# Nanobody variants against a BrnT family toxin

The target was a bacterial BrnT family toxin.

Target sequence: MITYEWDRRKETSNIRKHGISFHEASTVFLDIFSMTFFDPDHSDVEDRFITLGNTTTGLLLFVAHTDRGDSNRIISAREATRNERNAYEKNRQKR

Starting nanobody, numbered sequentially along the chain: EVQLVESGGGLVQPGGSLRLSCAASGFRSGFARLGWFRQAPGQEREFVAAIIWRTGVTDYSDSAEGRFTISRDNAKNTVYLQMNSLKPEDTGVYFCARPVLRRNLESDYVWGQGTQVTVSS

This is the structural model for those sequences.
């Protein structure tokens, strides 16, 4: 069983900036077609990752997070760009 | 660098079972998807099953559903494919694969070398 955690102030800022709660963002990790890759630009202290995936409501998100063993910490979430959506769709079709 | 090594293939009679293993190394994230694909002689590779390592979420092809089970063992960094009720049409080379996203946003796969499964009387 995986749990999710986040800073409440970061979520409030993310909602104002992007209109996306971290509760909704956490559902991308249920998307079997999601893609996760390492973010070397933000991995100085701990490994930081990006997951590109659909929420349960069908919104394709770009989610920054860290993997903390027992939990997954969400840092930011935004809608995918057009190019990111194209990459997602190409990967999904290679299924 | 991610490396994938398959094992567990062999010759089995129709109705038999095999368990394939994919030893994985070089991962940075447990949210990566790992999948099994197979290739019969003269055919293109086809999807069999996939799992997201950390969450355990799975997907199966129509031909695998009900007969095959994908699972993982975090302690061994290994993904398994349990294949039951094998049929001659399951014959082929089975590959473990992981999708990657390149810097130019091209998606691709990292493939293992494959393990042969032969279902024959």
């Amino acid at each position: 069983m995986i749990t999710y955690e986040w800073d409440r102030r970061k979520e409030t800022s993310n909602i104002r900036k992007h209109g996306i709660s971290f509760h909704e963002a956490s559902t991308v990790f249920l998307d079997i077609f999601s893609m996760t890759f390492f973010d070397p630009d933000h991995s100085d202290v701990e490994d930081r990752f990006i997951t590109l995936g659909n929420t349960t409501t069908g919104l394709l998100l770009f989610v920054a997070h860290t993997d903390r063993g027992d939990s997954n910490r969400i840092i930011s979430a935004r809608e995918a760009t057009r190019n990111e959506r194209n990459a997602y769709e190409k990967n999904r079709q290679k299924r | 660098e991610v490396q994938l090594v398959e094992s567990g293939g062999g010759l089995v009679q129709p109705g038999g079972s095999l368990r394939l293993s994919c030893a994985a190394s070089g991962f940075r994230s447990g949210f990566a998807r790992l999948g099994w694909f197979r290739q019969a002689p003269g055919q293109e590779r086809e999807f069999v099953a996939a799992i997201i390592w950390r969450t355990g979420v799975t997907d199966y092809s129509d031909s695998a559903e009900g007969r095959f089970t994908i699972s993982r063992d975090n302690a061994k960094n290994t993904v398994y494919l349990q294949m039951n009720s094998l049929k001659p049409e399951d014959t082929g080379v089975y590959f473990c694969a992981r999708p990657v996203l390149r810097r130019n946003l091209e998606s691709d796969y990292v493939w293992g070398q494959g393990t042969q499964v032969t279902v024959s009387s």

All structures and binding outcomes were computed rather than measured, with each outcome reflecting how a model scored the interface.

## CDR1 and CDR2 around target Phe29 and Ile32

In the first trial, binder Arg33→Ala left predicted binding about the same. This CDR1 arginine had rested against target Ile32 and hydrogen-bonded to its backbone and to target Asn91, whereas alanine only grazed Ile32. Some packing was lost elsewhere, but new contacts with target Ile32, Met35 and Pro40 may have compensated. The starting design remained the baseline, the running best on which each trial was built.

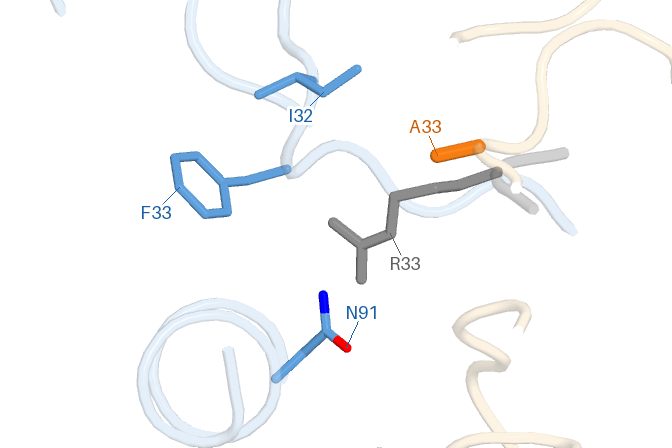
Arg33→Ala is shown with the old side chain in gray, the new one in orange, and target Ile32, Phe33 and Asn91 in blue. Dashes in these pictures mark polar contacts in a single prediction; some don't hold up in repeat predictions, and the text doesn't count them.

The paired binder changes Phe31→Met and Ala50→Thr were predicted to bind worse. Phe31, in CDR1, had nestled among target Ile2, Phe29, Thr36, His65 and Asn72, while Ala50, in CDR2, scarcely reached target Ile32. The variant could not be placed reliably on the target. A flexible methionine may have filled the site less well than an aromatic ring, but neither change was tested alone.

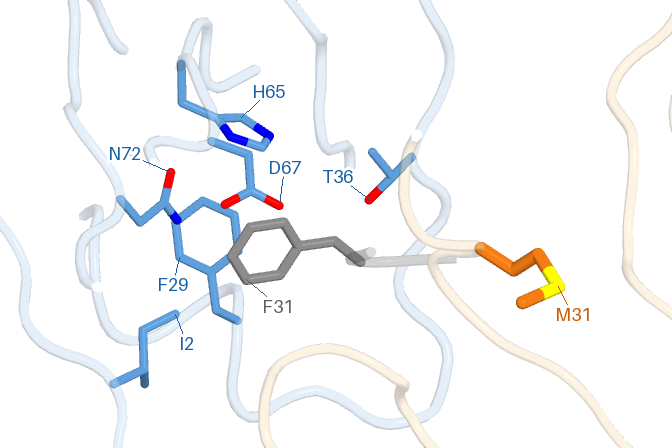
Phe31→Met is overlaid on the baseline pose among target Ile2, Phe29, Thr36, His65, Asp67 and Asn72.

Ile52→Asp, in CDR2, was inferior by the score. The isoleucine had made a hydrophobic contact with target Ile32, and the variant had no dependable pose. Putting a carboxylate against that nonpolar side chain probably carried a desolvation cost.

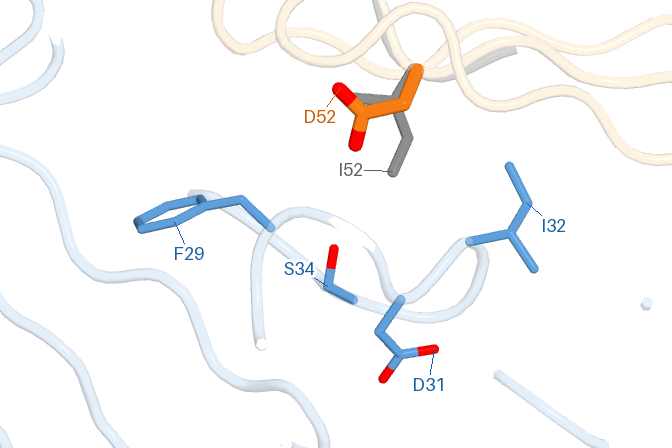
Ile52→Asp is overlaid on the baseline pose near target Phe29, Asp31, Ile32 and Ser34.

With Ile52→Tyr, the nanobody was predicted to bind far worse. Its placement was again uncertain, leaving the fate of the contact with target Ile32 unknown. Together with the aspartate result, this suggested that the position suited a nonpolar side chain of moderate size.

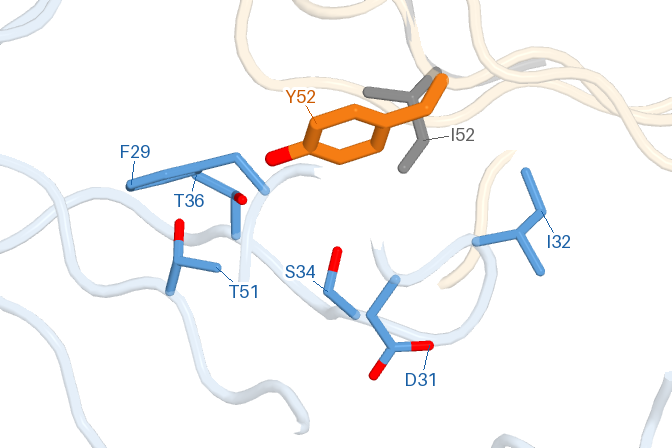
Ile52→Tyr is superimposed on the baseline pose, with target residues including Phe29, Ile32 and Thr36.

## CDR3 at target Met35, Phe37 and Asn91

The CDR3 change Leu101→Met was predicted to bind better, and the variant became the baseline. Leucine had touched target Phe37, and methionine kept that contact while also reaching target Met35. Its longer, unbranched chain probably fitted more of this hydrophobic surface.

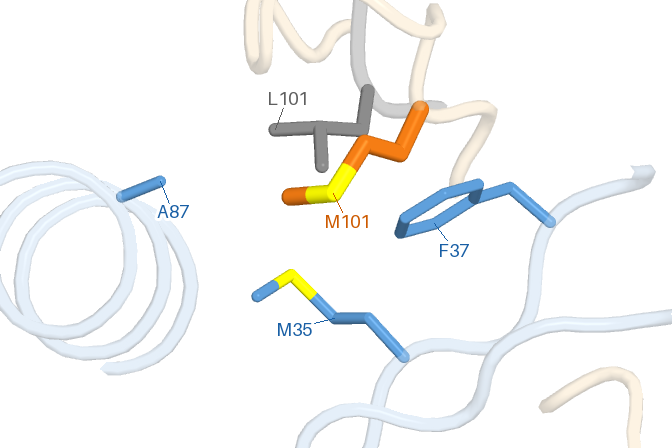
Leu101→Met is shown beside target Met35, Phe37 and Ala87.

Pro99→Gln, also in CDR3, was far superior by the score and was carried forward. Proline had only brushed target Asn91, whereas glutamine, with its longer reach and polar amide, formed a hydrogen bond to it. Binder Ser107 also gained a hydrogen bond to that asparagine, and binder Arg33 gained one to the backbone of target Arg95. Binder Leu105 traded target Asn83 for target Phe37, and binder Arg28 lost its salt bridge to target Asp47. Besides adding a polar contact, replacing the rigid proline may have let the loop settle differently.

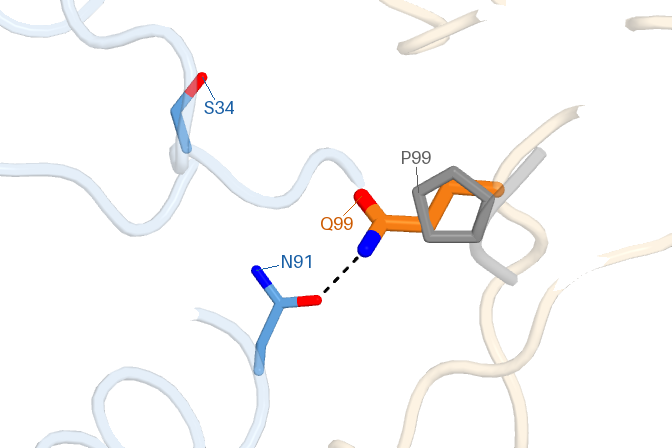
Pro99→Gln is shown with target Ser34 and Asn91.

## CDR2 at target Arg95

Combining Ala50→Glu and Trp53→Ser in CDR2 gave a design predicted to bind better, and both changes entered the baseline. Where alanine had made only marginal contact with target Ile32, glutamate formed a salt bridge with target Arg95. Neither tryptophan nor serine at position 53 touched the target consistently.

Binder Arg33 lost its hydrogen bonds to the target backbone and lay against target Ile32, close to the like charge of target Arg95. Binder Tyr60 lost its backbone hydrogen bond to that same target arginine. The new charge pair was a plausible source of the gain, although the trial did not separate it from removal of the tryptophan.

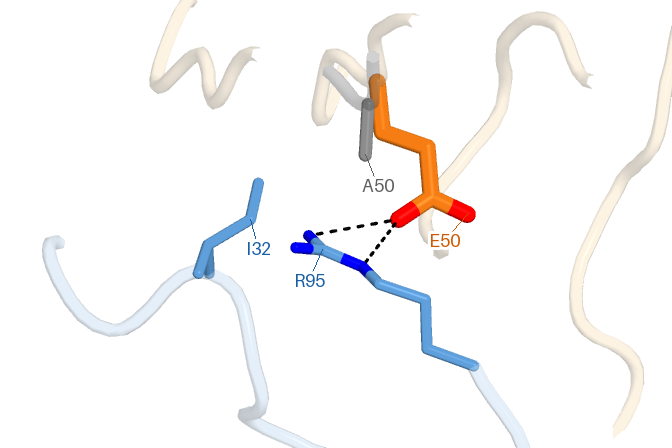
Ala50→Glu is shown with target Ile32 and Arg95.

## The loops facing target Phe49, Asp67 and Ile32

A variant carrying Ser29→Glu in CDR1 and Arg54→Gln in CDR2 was inferior to the baseline by the score. Serine had sat against target Phe49, but glutamate found no stable partner. Arginine had touched target Ile2, formed a salt bridge with target Asp67 and hydrogen-bonded to the backbone of target Gly69. Neutral glutamine kept only the Ile2 contact. The losses at either position could have accounted for the decline.

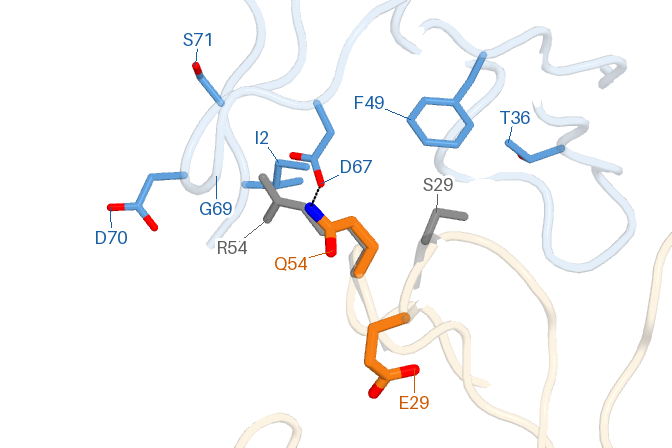
Arg54→Gln and Ser29→Glu are shown with target residues including Ile2, Phe49, Asp67 and Gly69.

Binder Ser29→Ala, made alone, was predicted to bind far worse. The contact with target Phe49 disappeared, as did backbone hydrogen bonds from binder Leu105 and Ser107 to target Asn91 and packing between binder framework Phe37 and target Arg95. Binder Gln99 regained its hydrogen bond to target Asn91, which had lapsed in the baseline. So large an effect from removing a hydroxyl suggested that serine helped shape CDR1, though the contacts did not establish this.

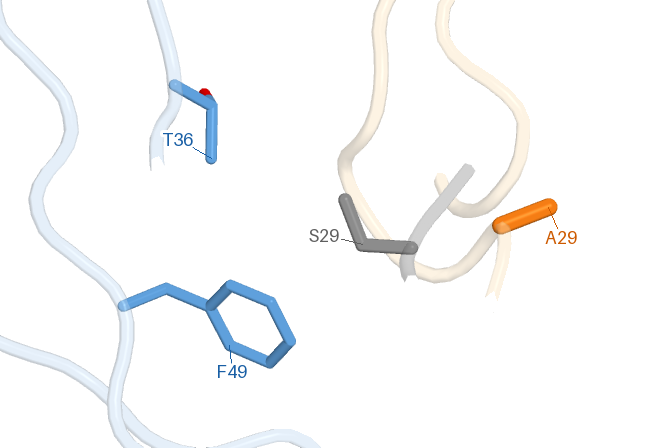
Ser29→Ala is shown beside target Thr36 and Phe49.

By the score, Arg33→Val in CDR1 was far inferior. Valine removed the positive charge near target Arg95 but gave up the contact with target Ile32 and made no lasting replacement. Binder Phe31 and Arg54 also lost packing against target Asp67, as did binder Phe37 against target Arg95. Since alanine had been tolerated earlier, either valine's branched shape fitted poorly or arginine had become more important in the newer baseline.

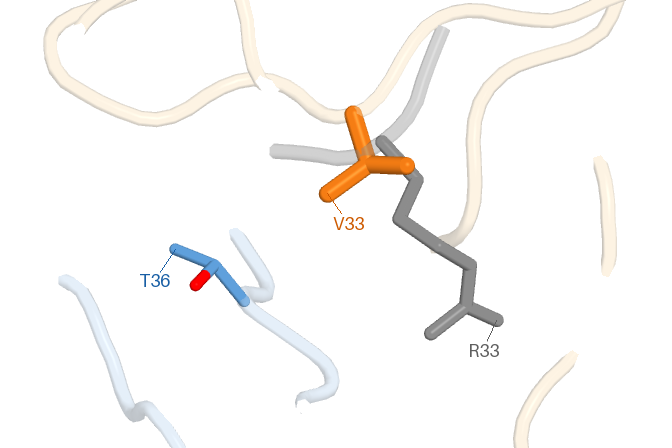
Arg33→Val is shown near target Thr36, with the old binder overlaid on the new pose.

Predicted binding was far worse with binder Arg33→Leu. No reliable pose emerged to show whether leucine could take over arginine's contact with target Ile32. Hydrophobic bulk alone appeared to be no substitute for the long, polar-tipped side chain.

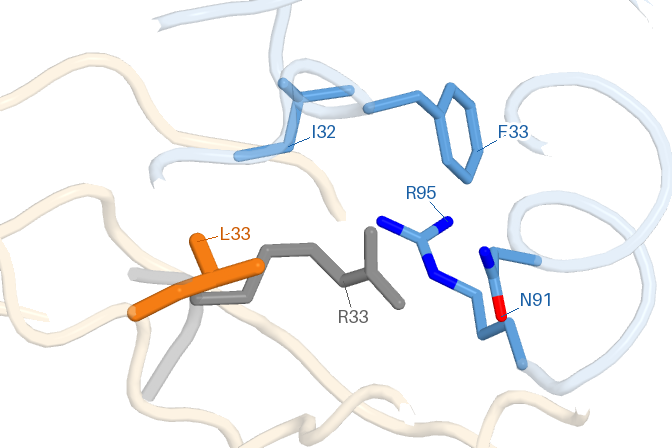
Arg33→Leu is overlaid on the baseline pose near target Ile32, Phe33, Asn91 and Arg95.

## CDR1 and the CDR3 edge near target Lys94

Together, Ser29→Trp in CDR1 and Tyr109→His in CDR3 were far inferior by the score. Serine's contact with target Phe49 and tyrosine's glancing contacts with target Lys94 and Arg95 were lost, and neither new residue engaged the target steadily. Binder Arg33 exchanged its packing for hydrogen bonds to the backbone of target Ile32 and Ser34, while binder Leu105 lost its bond to target Asn91. Tryptophan may have been too bulky, but its share of the effect was not isolated.

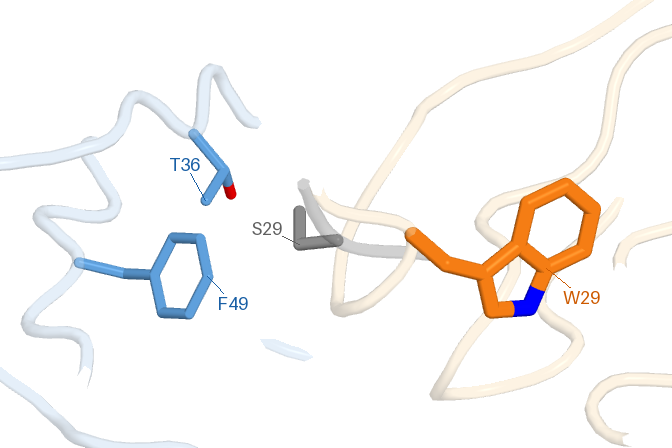
Ser29→Trp is shown with target Thr36 and Phe49.

The Arg33→Pro nanobody was predicted to bind far worse. Arginine had lain against target Ile32, but the variant's pose was too uncertain to assign contacts. Proline restricts the backbone and lacks an amide hydrogen, so it may have distorted this end of CDR1.

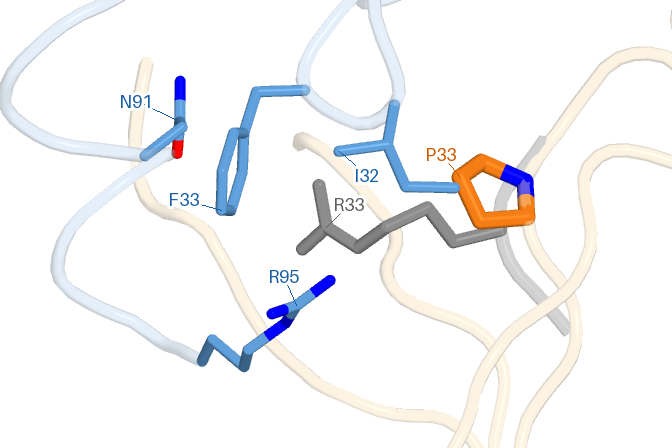
Arg33→Pro is superimposed on the baseline pose beside target Ile32, Phe33, Asn91 and Arg95.

Changing binder Tyr109→Asp made the design far inferior by the score. Tyrosine had only skimmed target Lys94 and Arg95, and aspartate paired with neither despite its opposite charge. The nanobody shifted, losing contacts of binder Phe37, Asp59 and Leu105 with target Arg95, Ile32 and Asn91, respectively. Tyrosine's slight direct contacts did not explain the size of the loss, and its ring may instead have supported the conformation of CDR3.

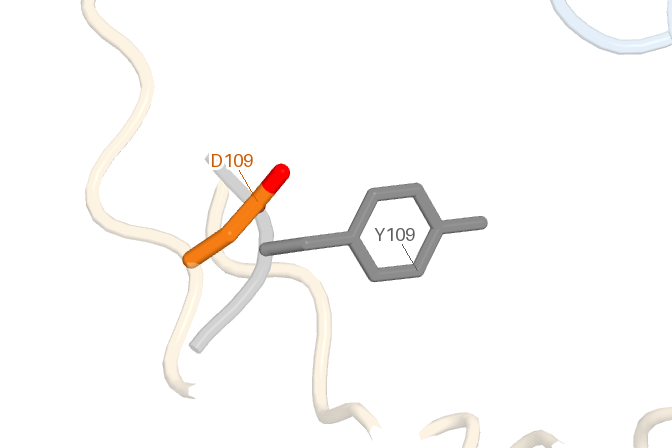
Tyr109→Asp is shown with the old binder overlaid on the new pose and no target residue near enough to draw.

The double binder change Phe31→Val and Tyr109→Ala was predicted to bind far worse. It removed one ring from the site lined by target Ile2, Phe29, Thr36, His65, Asp67 and Asn72, and another from beside target Lys94 and Arg95. The model found no convincing placement. Valine probably underfilled its site, but the loss of tyrosine could also have been responsible.

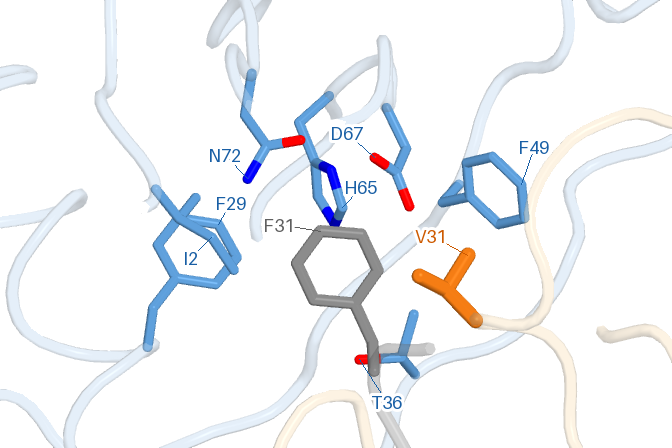
Phe31→Val is shown among target Ile2, Phe29, Thr36, Phe49, His65, Asp67 and Asn72.

## CDR2 at target Asp67

Arg54→Lys, in CDR2, was about level with the baseline by the score and was not carried forward. Lysine lost arginine's packing against target Asp67 but kept the salt bridge to it, the contact with target Ile2 and the hydrogen bond to the backbone of target Gly69. Either long, positively charged side chain therefore seemed adequate.

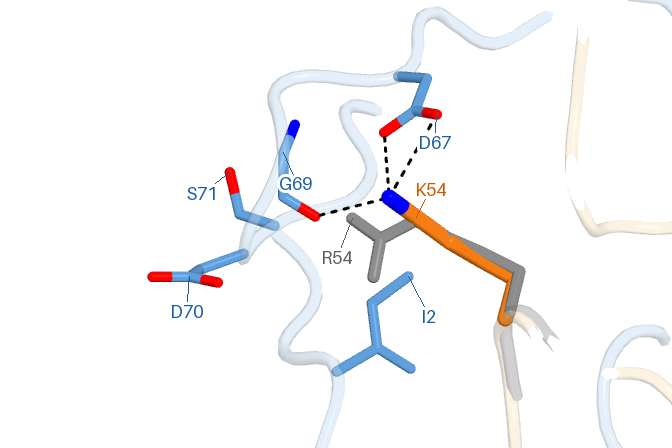
Arg54→Lys is shown with target Ile2, Asp67, Gly69, Asp70 and Ser71.

## The whole interface

The best design carried Ala50→Glu, Trp53→Ser, Pro99→Gln and Leu101→Met. It was predicted to bind far better than the starting nanobody, and its interface was modelled with confidence.

Final sequence: EVQLVESGGGLVQPGGSLRLSCAASGFRSGFARLGWFRQAPGQEREFVAEIISRTGVTDYSDSAEGRFTISRDNAKNTVYLQMNSLKPEDTGVYFCARQVMRRNLESDYVWGQGTQVTVSS

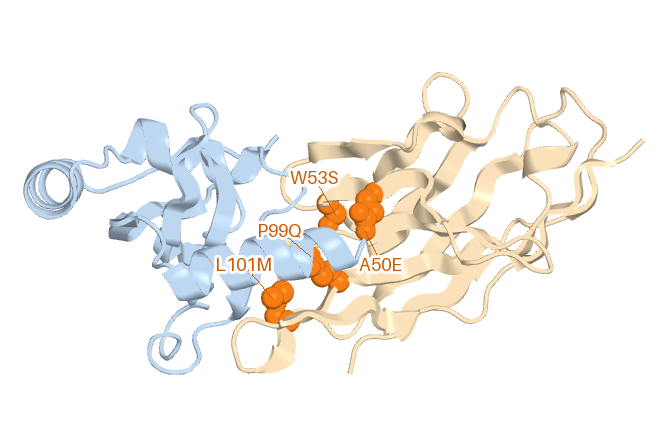
The final complex is shown with the target in pale blue, the binder in pale orange and the side chains that differ from the start as orange spheres.

The predictions favored a binder that combined hydrophobic packing with complementary charges. On the binder, aromatic Phe31 occupied the site around target Phe29 and His65, aliphatic Ile52 covered target Ile32, and flexible Met101 spanned target Met35 and Phe37. Acidic binder residues at 50 and 59 paired with target Arg95, although Glu50 was only tested together with Ser53. Arginine or lysine at binder position 54 matched target Asp67. Glutamine in place of proline at 99 gave the largest predicted gain, perhaps through the fit of CDR3 against target Asn91, since its own hydrogen bond did not persist in the best design.

The predictions also favored keeping binder Ser29, Arg33 and Tyr109, despite their modest direct contacts. They disfavored aspartate or tyrosine at 52, alanine at 29, valine, leucine or proline at 33, and aspartate at 109. Replacing the ring at 31 or removing the charge at 54 also looked unfavorable, though that evidence came only from paired changes.